The target is the ATP-grasp domain of phosphoribosylamine--glycine ligase from Thermotoga maritima.

Target sequence: KRFMKKYGIRTARFEVAETPEELREKIKKFSPPYVIKADGLARGKGVLILDSKEETIEKGSKLIIGELIKGVKGPVVIDEFLAGNELSAMAVVNGRNFVILPFVRDYKRLMDGDRGPNTGGMGSWGPVEIPSDTIKKIEELFDKTLWGVEKEGYAYRGFLYLGLMLHDGDPYILEYNVRLGDPETEVIVTLNPEGFVNAVLEGYR

Starting binder: GNVYVYVDDKKNMVVVVFERPNGTYTFYILRREDGELHLKKIETTNPEEVLEKLIEEGEIDNPELFV

The predicted pose of the binder on its target:
Amino acid sequence: KRFMKKYGIRTARFEVAETPEELREKIKKFSPPYVIKADGLARGKGVLILDSKEETIEKGSKLIIGELIKGVKGPVVIDEFLAGNELSAMAVVNGRNFVILPFVRDYKRLMDGDRGPNTGGMGSWGPVEIPSDTIKKIEELFDKTLWGVEKEGYAYRGFLYLGLMLHDGDPYILEYNVRLGDPETEVIVTLNPEGFVNAVLEGYR
Amino acid sequence: GNVYVYVDDKKNMVVVVFERPNGTYTFYILRREDGELHLKKIETTNPEEVLEKLIEEGEIDNPELFV
Repeated sequence: KRFMKKYGIRTARFEVAETPEELREKIKKFSPPYVIKADGLARGKGVLILDSKEETIEKGSKLIIGELIKGVKGPVVIDEFLAGNELSAMAVVNGRNFVILPFVRDYKRLMDGDRGPNTGGMGSWGPVEIPSDTIKKIEELFDKTLWGVEKEGYAYRGFLYLGLMLHDGDPYILEYNVRLGDPETEVIVTLNPEGFVNAVLEGYR
Repeated sequence: GNVYVYVDDKKNMVVVVFERPNGTYTFYILRREDGELHLKKIETTNPEEVLEKLIEEGEIDNPELFV
């Protein structure tokens, strides 16, 4: 999150709280649902999403002082909750150059039961139609991210994954990963092999 | 499971290997030739044997691990 703020990358509004007193004060800037994340190496265990301000303060305070999750202690991040559609954006990266892989529907959303695996009426597995203006904004997120990586002194070559939330047509980065998602990649390869091969070969070069 | 991507630029080929939790591997071998895309799917417990066979048959010349 601090990287994104430093380089002007669109992400959800956030605050860092180092003490329970800071948490109680800074949580006032947010509305339910409240999202609290452990700052640092929590191995994915330090995320709370709660509807009650008081419960959030109680559990967030315990997270800060090391009394909620074994081995997790220290500052927490208070994130703004963004409603909208989740989208995975992946790109082949070579330094400042990137080629975005075809978009596909979020596999996790399909599994969460809006429609489950279809029988007779088959759920739609395929490229998601993304407005061109939204695609341009996603390209800007990649470009700013790679510019920031370059400014930190790194030359990166590989895959870059952006977990996005589309909120009123504006993409916000929820997370980064430097690997391809297993279910997403297999969907792309099987449903749009042409787009996948083109992007990988173009990005490799 | 881990995903590995190999590129043979000389052959316009991309090999994607999915490592499954049960110790099996799924290969998607994608090659563009004369404007056509060829896709081959292979499942194996011995991924090194699959790569050796592809090299022996001349389908891969110099694969480079990209990721």

Every structure here is a computer model, and every effect on binding is predicted from those models rather than measured.

What happens when the starting binder receives G1R and L30F?

Prediction: The mutant is neutral, so the start remains the running best. On the binder's third strand, Phe30 covers the same target residues as leucine did: Val189, Pro193 and Val197. Arg1 adds a backbone hydrogen bond to the target's Asp182, with no evident benefit.

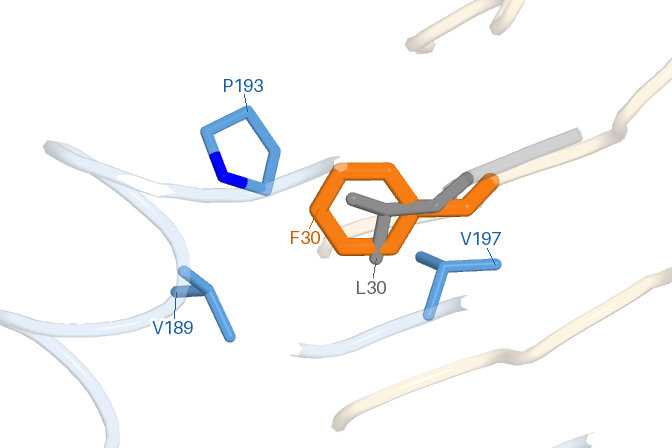
L30F, with the old side chain in gray, the new in orange and target residues Val189, Pro193 and Val197 in blue. In every panel, a dashed line is a polar contact in that particular model; only those that persist from model to model count as bonds in the text.

How does the binder respond to V7I, F18N and E64Y?

Prediction: The calculation disfavors the mutant. Binder residues Val7 and Glu64 originally meet the target's Tyr204, while Phe18 lies against target Asp182, Thr185 and Glu186. The mutant cannot be placed reliably, so losing that ring is only one possible cause.

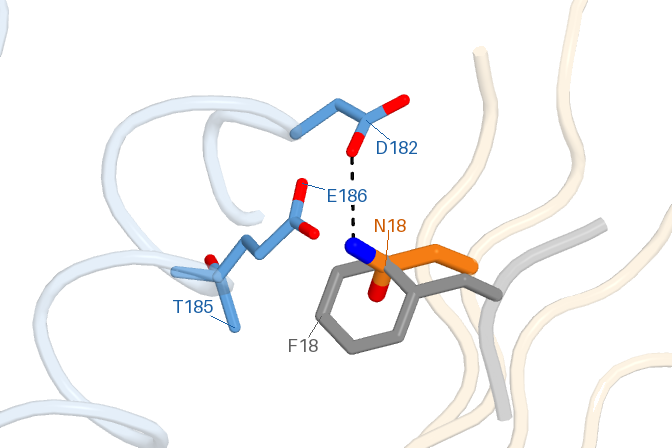
F18N beside target residues Asp182, Thr185 and Glu186.

What should we expect from N12W and V16Q, both on the second strand?

Prediction: The pair is deleterious. It replaces Asn12, which hydrogen-bonds to the target's Arg205, and Val16, which touches target Phe196. No dependable model emerges, though a polar glutamine would plausibly sit poorly against a phenyl ring.

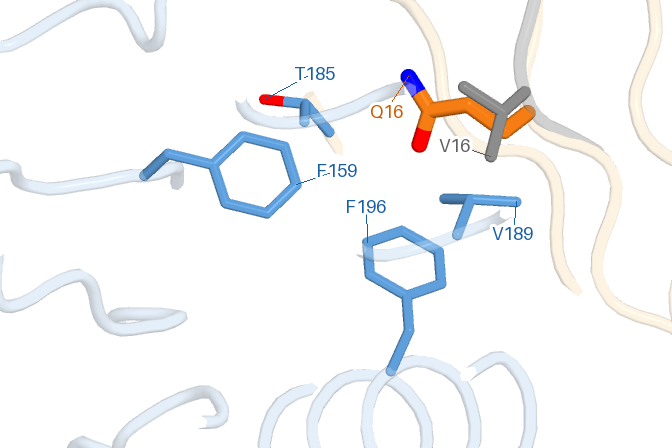
V16Q among target residues Phe159, Thr185, Val189 and Phe196.

What about N12E together with L30M?

Prediction: This is a gain, and the mutant becomes the running best. Met30 keeps leucine's contacts and also reaches the target's Phe196, perhaps because its unbranched chain adapts to the hydrophobic surface. Position 12 trades its hydrogen bond to target Arg205 for contact with Leu201. Either mutation could be responsible.

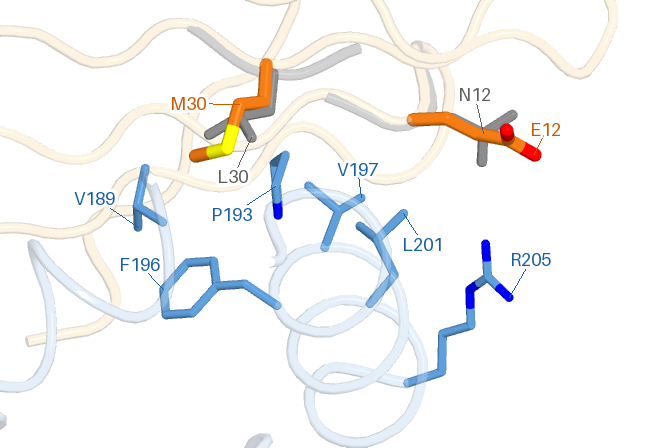
L30M and N12E with target residues Val189, Phe196, Val197, Leu201 and Arg205.

Where do L39K and V67N take the design?

Prediction: The calculation favors them, and both are carried forward. On the fourth strand, Lys39 retains leucine's contact with the target's Pro193 and adds a hydrogen bond to the backbone of Val189, a dual role suited to a long chain with an amino tip. Terminal Asn67, like valine, only grazes the target. Elsewhere, the binder's Glu12 gains a salt bridge to target Arg205.

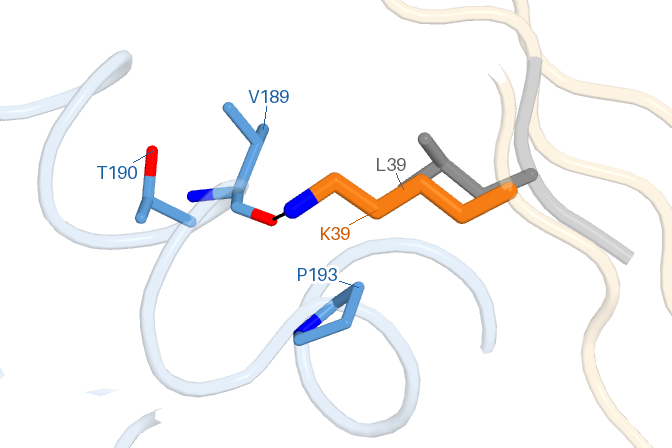
L39K near target residues Val189, Thr190 and Pro193.

How do V16S and N67I compare with that running best?

Prediction: They are damaging. Valine rests against the target's Phe196, whereas the smaller, polar Ser16 scarcely reaches it, and Ile67 stays peripheral. The binder's Phe18 and Phe66 also lose contact with target Asp182 and Tyr204, respectively. Poorer packing at position 16 is a reasonable, unproven explanation.

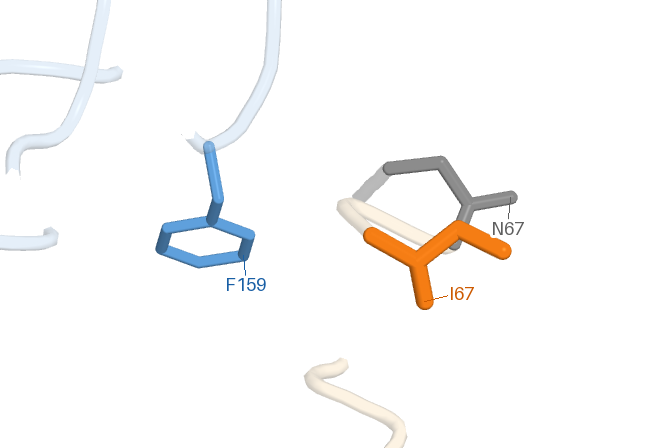
N67I beside the target's Phe159.

What follows from M30E and N67S?

Prediction: A large loss follows, and the complex has no trustworthy arrangement. Met30 in the running best lies on the target's Val189, Phe196 and Val197. Burying a carboxylate there would probably be costly, making it a likelier culprit than the change at the loosely engaged terminus.

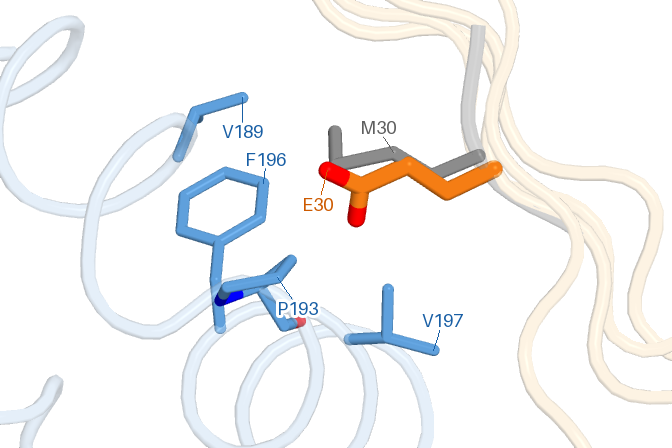
M30E facing target residues Val189, Pro193, Phe196 and Val197.

How does the second strand take V14L and F18Q?

Prediction: The mutant is strongly disfavored. Leu14 gains the target's Phe196 but gives up Leu201. Gln18 hydrogen-bonds to target Asp182 while surrendering the ring's contacts with Thr185 and Glu186. The binder's Asp9 and Glu12 also lose their salt bridges to target Arg205, and the new bonds apparently cannot compensate.

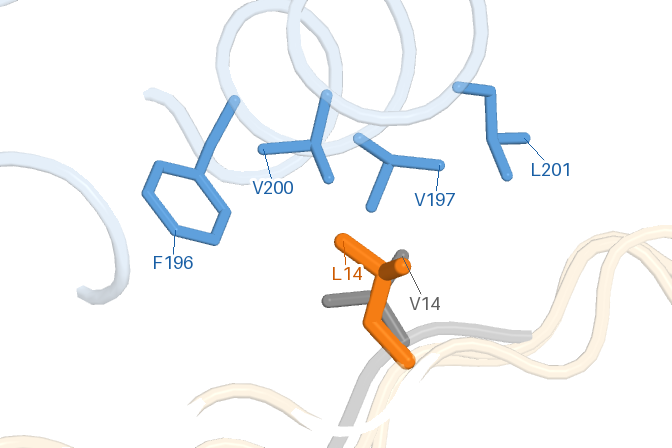
V14L among target residues Phe196, Val197, Val200 and Leu201.

What do V3I and K41E bring?

Prediction: They are advantageous and join the running best. On the first strand, Ile3 keeps valine's contacts with the target's Leu180 and Asp182 and extends to Thr185. Position 41 has no consistent partner before or after, so isoleucine's extra carbon is the more visible explanation, although it is not tested alone.

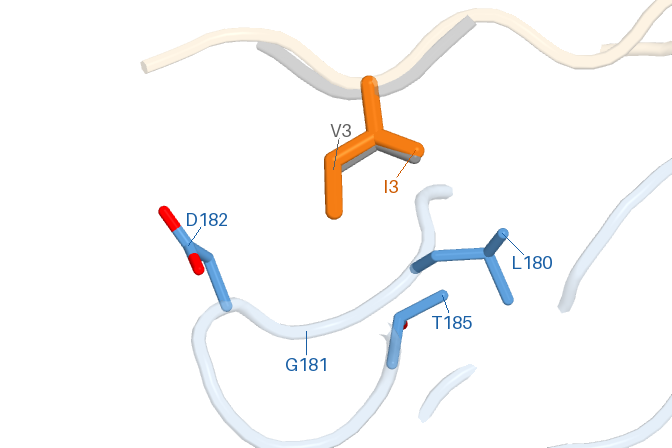
V3I with target residues Leu180, Gly181, Asp182 and Thr185.

What if F18N is paired with K39V?

Prediction: The combination is highly deleterious. Asn18 hydrogen-bonds to the target's Asp182 and Glu186, replacing the ring's packing against Thr185 and Glu186. Val39 still touches target Pro193 but cannot bond to Val189's backbone. As with glutamine, polar contacts at position 18 seem a poor substitute for a broad ring, though the lost lysine may matter too.

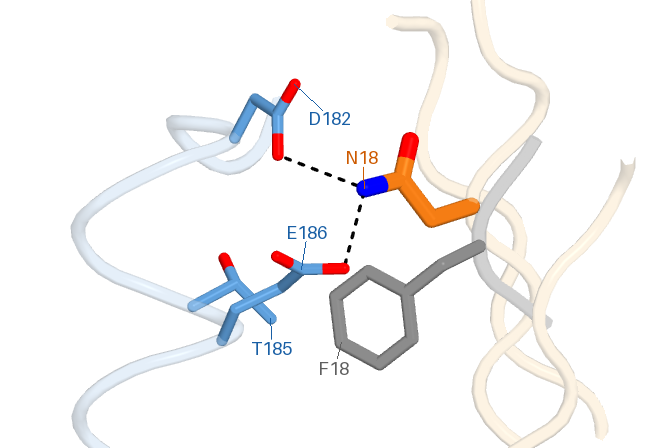
F18N opposite target residues Asp182, Thr185 and Glu186.

How do V5N and F66I fare?

Prediction: They produce a large loss. Phe66, in the binder's terminal loop, spans the target's Val92, Arg157, Gly158, Phe159 and Tyr204; isoleucine retains only Arg157 and Tyr204. Asn5 still meets target Phe159, but with an amide in place of hydrocarbon. Both changes probably erode the same nonpolar cluster.

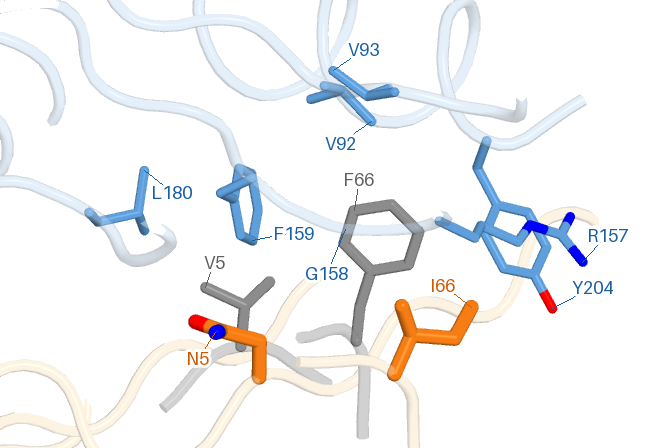
F66I and V5N with target residues Val92, Arg157, Gly158, Phe159 and Tyr204.

And what of L37K with F66V?

Prediction: This mutant is damaging. Leu37 on the fourth strand covers the target's Pro193, Glu194 and Val197, whereas lysine finds no lasting contact, and the binder's nearby Lys39 disengages too. Val66 reaches only target Phe159 and Tyr204. Reduced coverage at either site could explain the result.

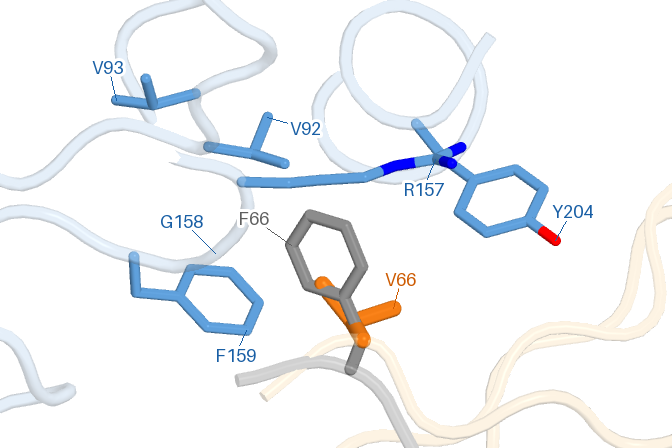
F66V near target residues Val92, Arg157, Phe159 and Tyr204.

What is the effect of M13A, R32Y and E36K?

Prediction: The set is tolerated without improvement, leaving the running best unchanged. On the third strand, Tyr32 preserves arginine's hydrogen bond to the target's Asn198, adds contact with Val197 and removes a positive charge near Arg205. Binder positions 13 and 36 hardly engage the target. The contacts look encouraging, yet do not explain the flat result.

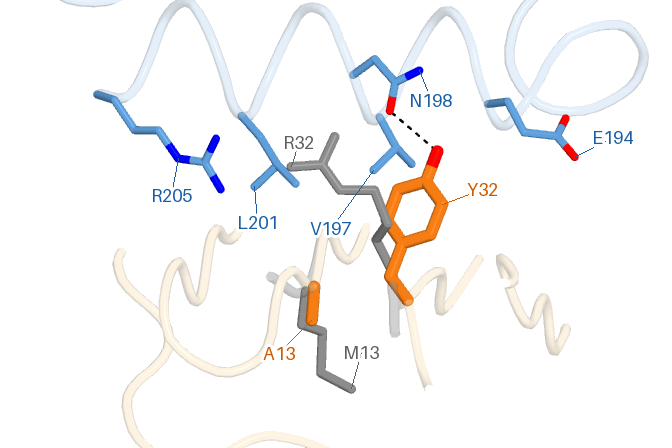
R32Y and M13A with target residues Val197, Asn198, Leu201 and Arg205.

What happens with the charge changes D9A, R20E and K53D?

Prediction: The calculation disfavors them. In a binder loop, Ala9 keeps contact with the target's Tyr204 but forfeits aspartate's salt bridge to Arg205. Glu20 turns a salt bridge with target Glu186 into a meeting of like charges. Position 53, on the binder's helix, has no steady partner, so disrupted charge pairing is the likely cause.

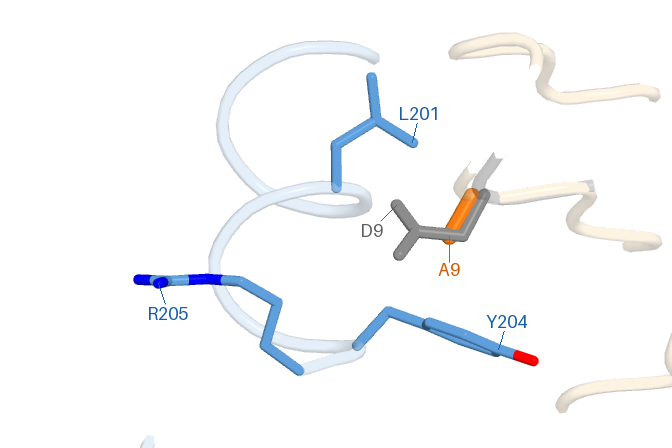
D9A beside target residues Leu201, Tyr204 and Arg205.

How about two aromatic substitutions, D9Y and M13F?

Prediction: They are severely damaging. Tyrosine cannot reproduce Asp9's salt bridge to the target's Arg205, while the replaced Met13 only brushes target Leu201. The mutant's placement is too uncertain to distinguish lost charge from added bulk.

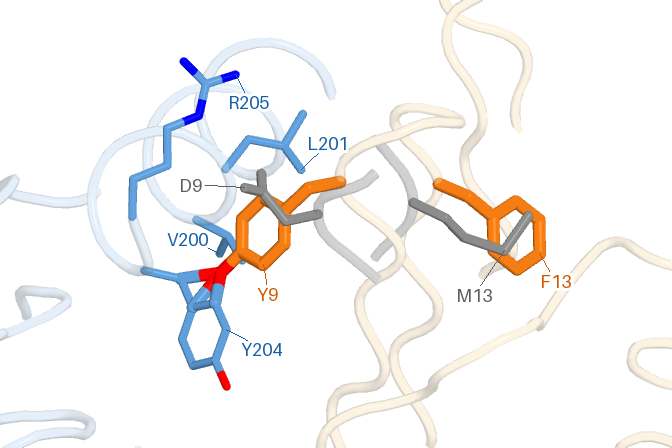
D9Y and M13F near target residues Val200, Leu201, Tyr204 and Arg205.

What comes of V5F and N67E?

Prediction: The result is a large loss, without a reliable bound structure. Val5 already touches the target's Phe159, so a ring may overcrowd the site. Together with the earlier asparagine mutant, this suggests a preference for something compact and nonpolar, although neither mutant isolates position 5.

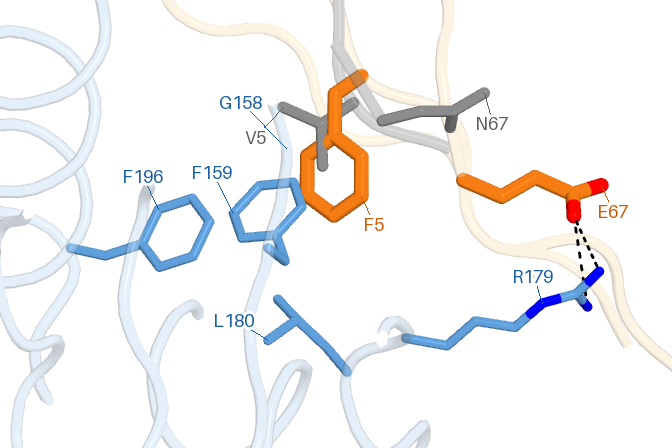
V5F and N67E with target residues Gly158, Phe159, Leu180 and Phe196.

What if M13A and R32Y are accompanied by L51F?

Prediction: The mutant is slightly beneficial and becomes the running best. Tyr32 again touches the target's Val197, keeps the bond to Asn198 and removes the like charge near Arg205. Ala13 remains marginal, and helix position 51 makes no consistent target contact as leucine or phenylalanine. The contacts do not show why this set edges ahead when the E36K version does not.

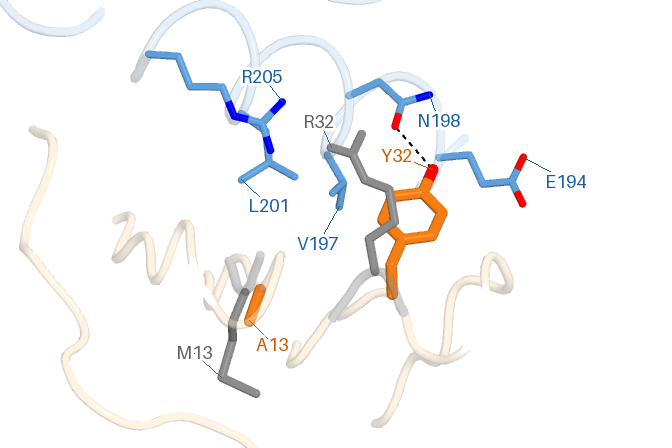
R32Y and M13A beside target residues Glu194, Val197, Asn198, Leu201 and Arg205.

How does the design respond to Y28W and F66M?

Prediction: The pair is deleterious and is not kept. On the third strand, Trp28 still touches the target's Val189 but loses tyrosine's hydrogen bond and packing with Glu186. Met66 holds only target Phe159 and Tyr204, and the binder's Lys39 loses its hydrogen bond. Hydrophobic bulk alone seems unable to replace the original rings.

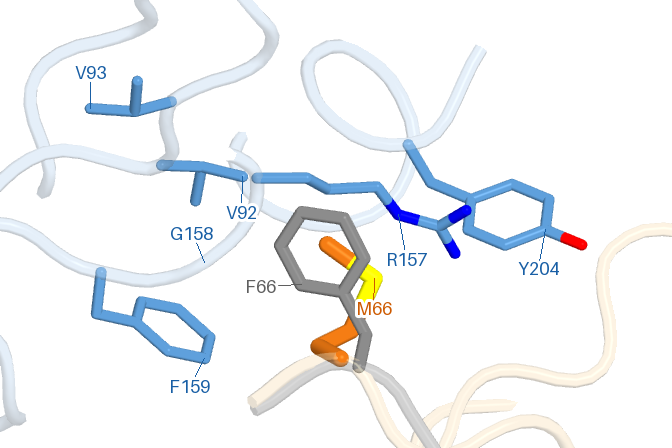
F66M among target residues Val92, Arg157, Gly158, Phe159 and Tyr204.

The best design overall carries V3I, N12E, M13A, L30M, R32Y, L39K, K41E, L51F and V67N. It represents a large predicted gain over the start, with moderate confidence in its modelled interface.

Final binder: GNIYVYVDDKKEAVVVVFERPNGTYTFYIMRYEDGELHKKEIETTNPEEVFEKLIEEGEIDNPELFN

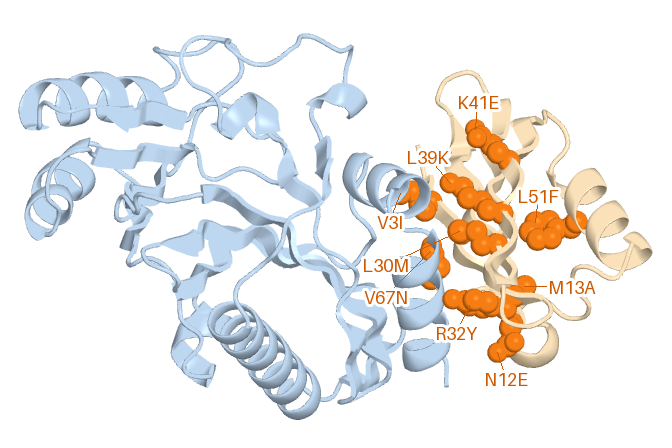
The final complex, with the target pale blue, the binder pale orange and side chains that differ from the start as orange spheres.

What, then, does this target want from a binder? The predictions favor a largely hydrophobic sheet laid against its helices. Binder residues Val14, Val16, Met30 and Leu37 cover the target surface formed by Val189, Pro193, Phe196, Val197, Val200 and Leu201, while Ile3 reaches target Leu180 and Thr185 and a compact Val5 meets target Phe159. Phenylalanine appears preferred at binder positions 18 and 66, where every replacement belongs to a disfavored mutant, though always alongside other mutations.

Around that core, the favored designs match polar partners: binder Asp9 and Glu12 with target Arg205, binder Arg20 and Tyr28 with target Glu186, binder Tyr32 with target Asn198, and binder Lys39 with the target backbone at Val189. The calculations argue against putting polar or charged groups in the hydrophobic core, trading its rings for hydrogen bonds, placing a bulky residue at position 5, or breaking the surrounding salt bridges.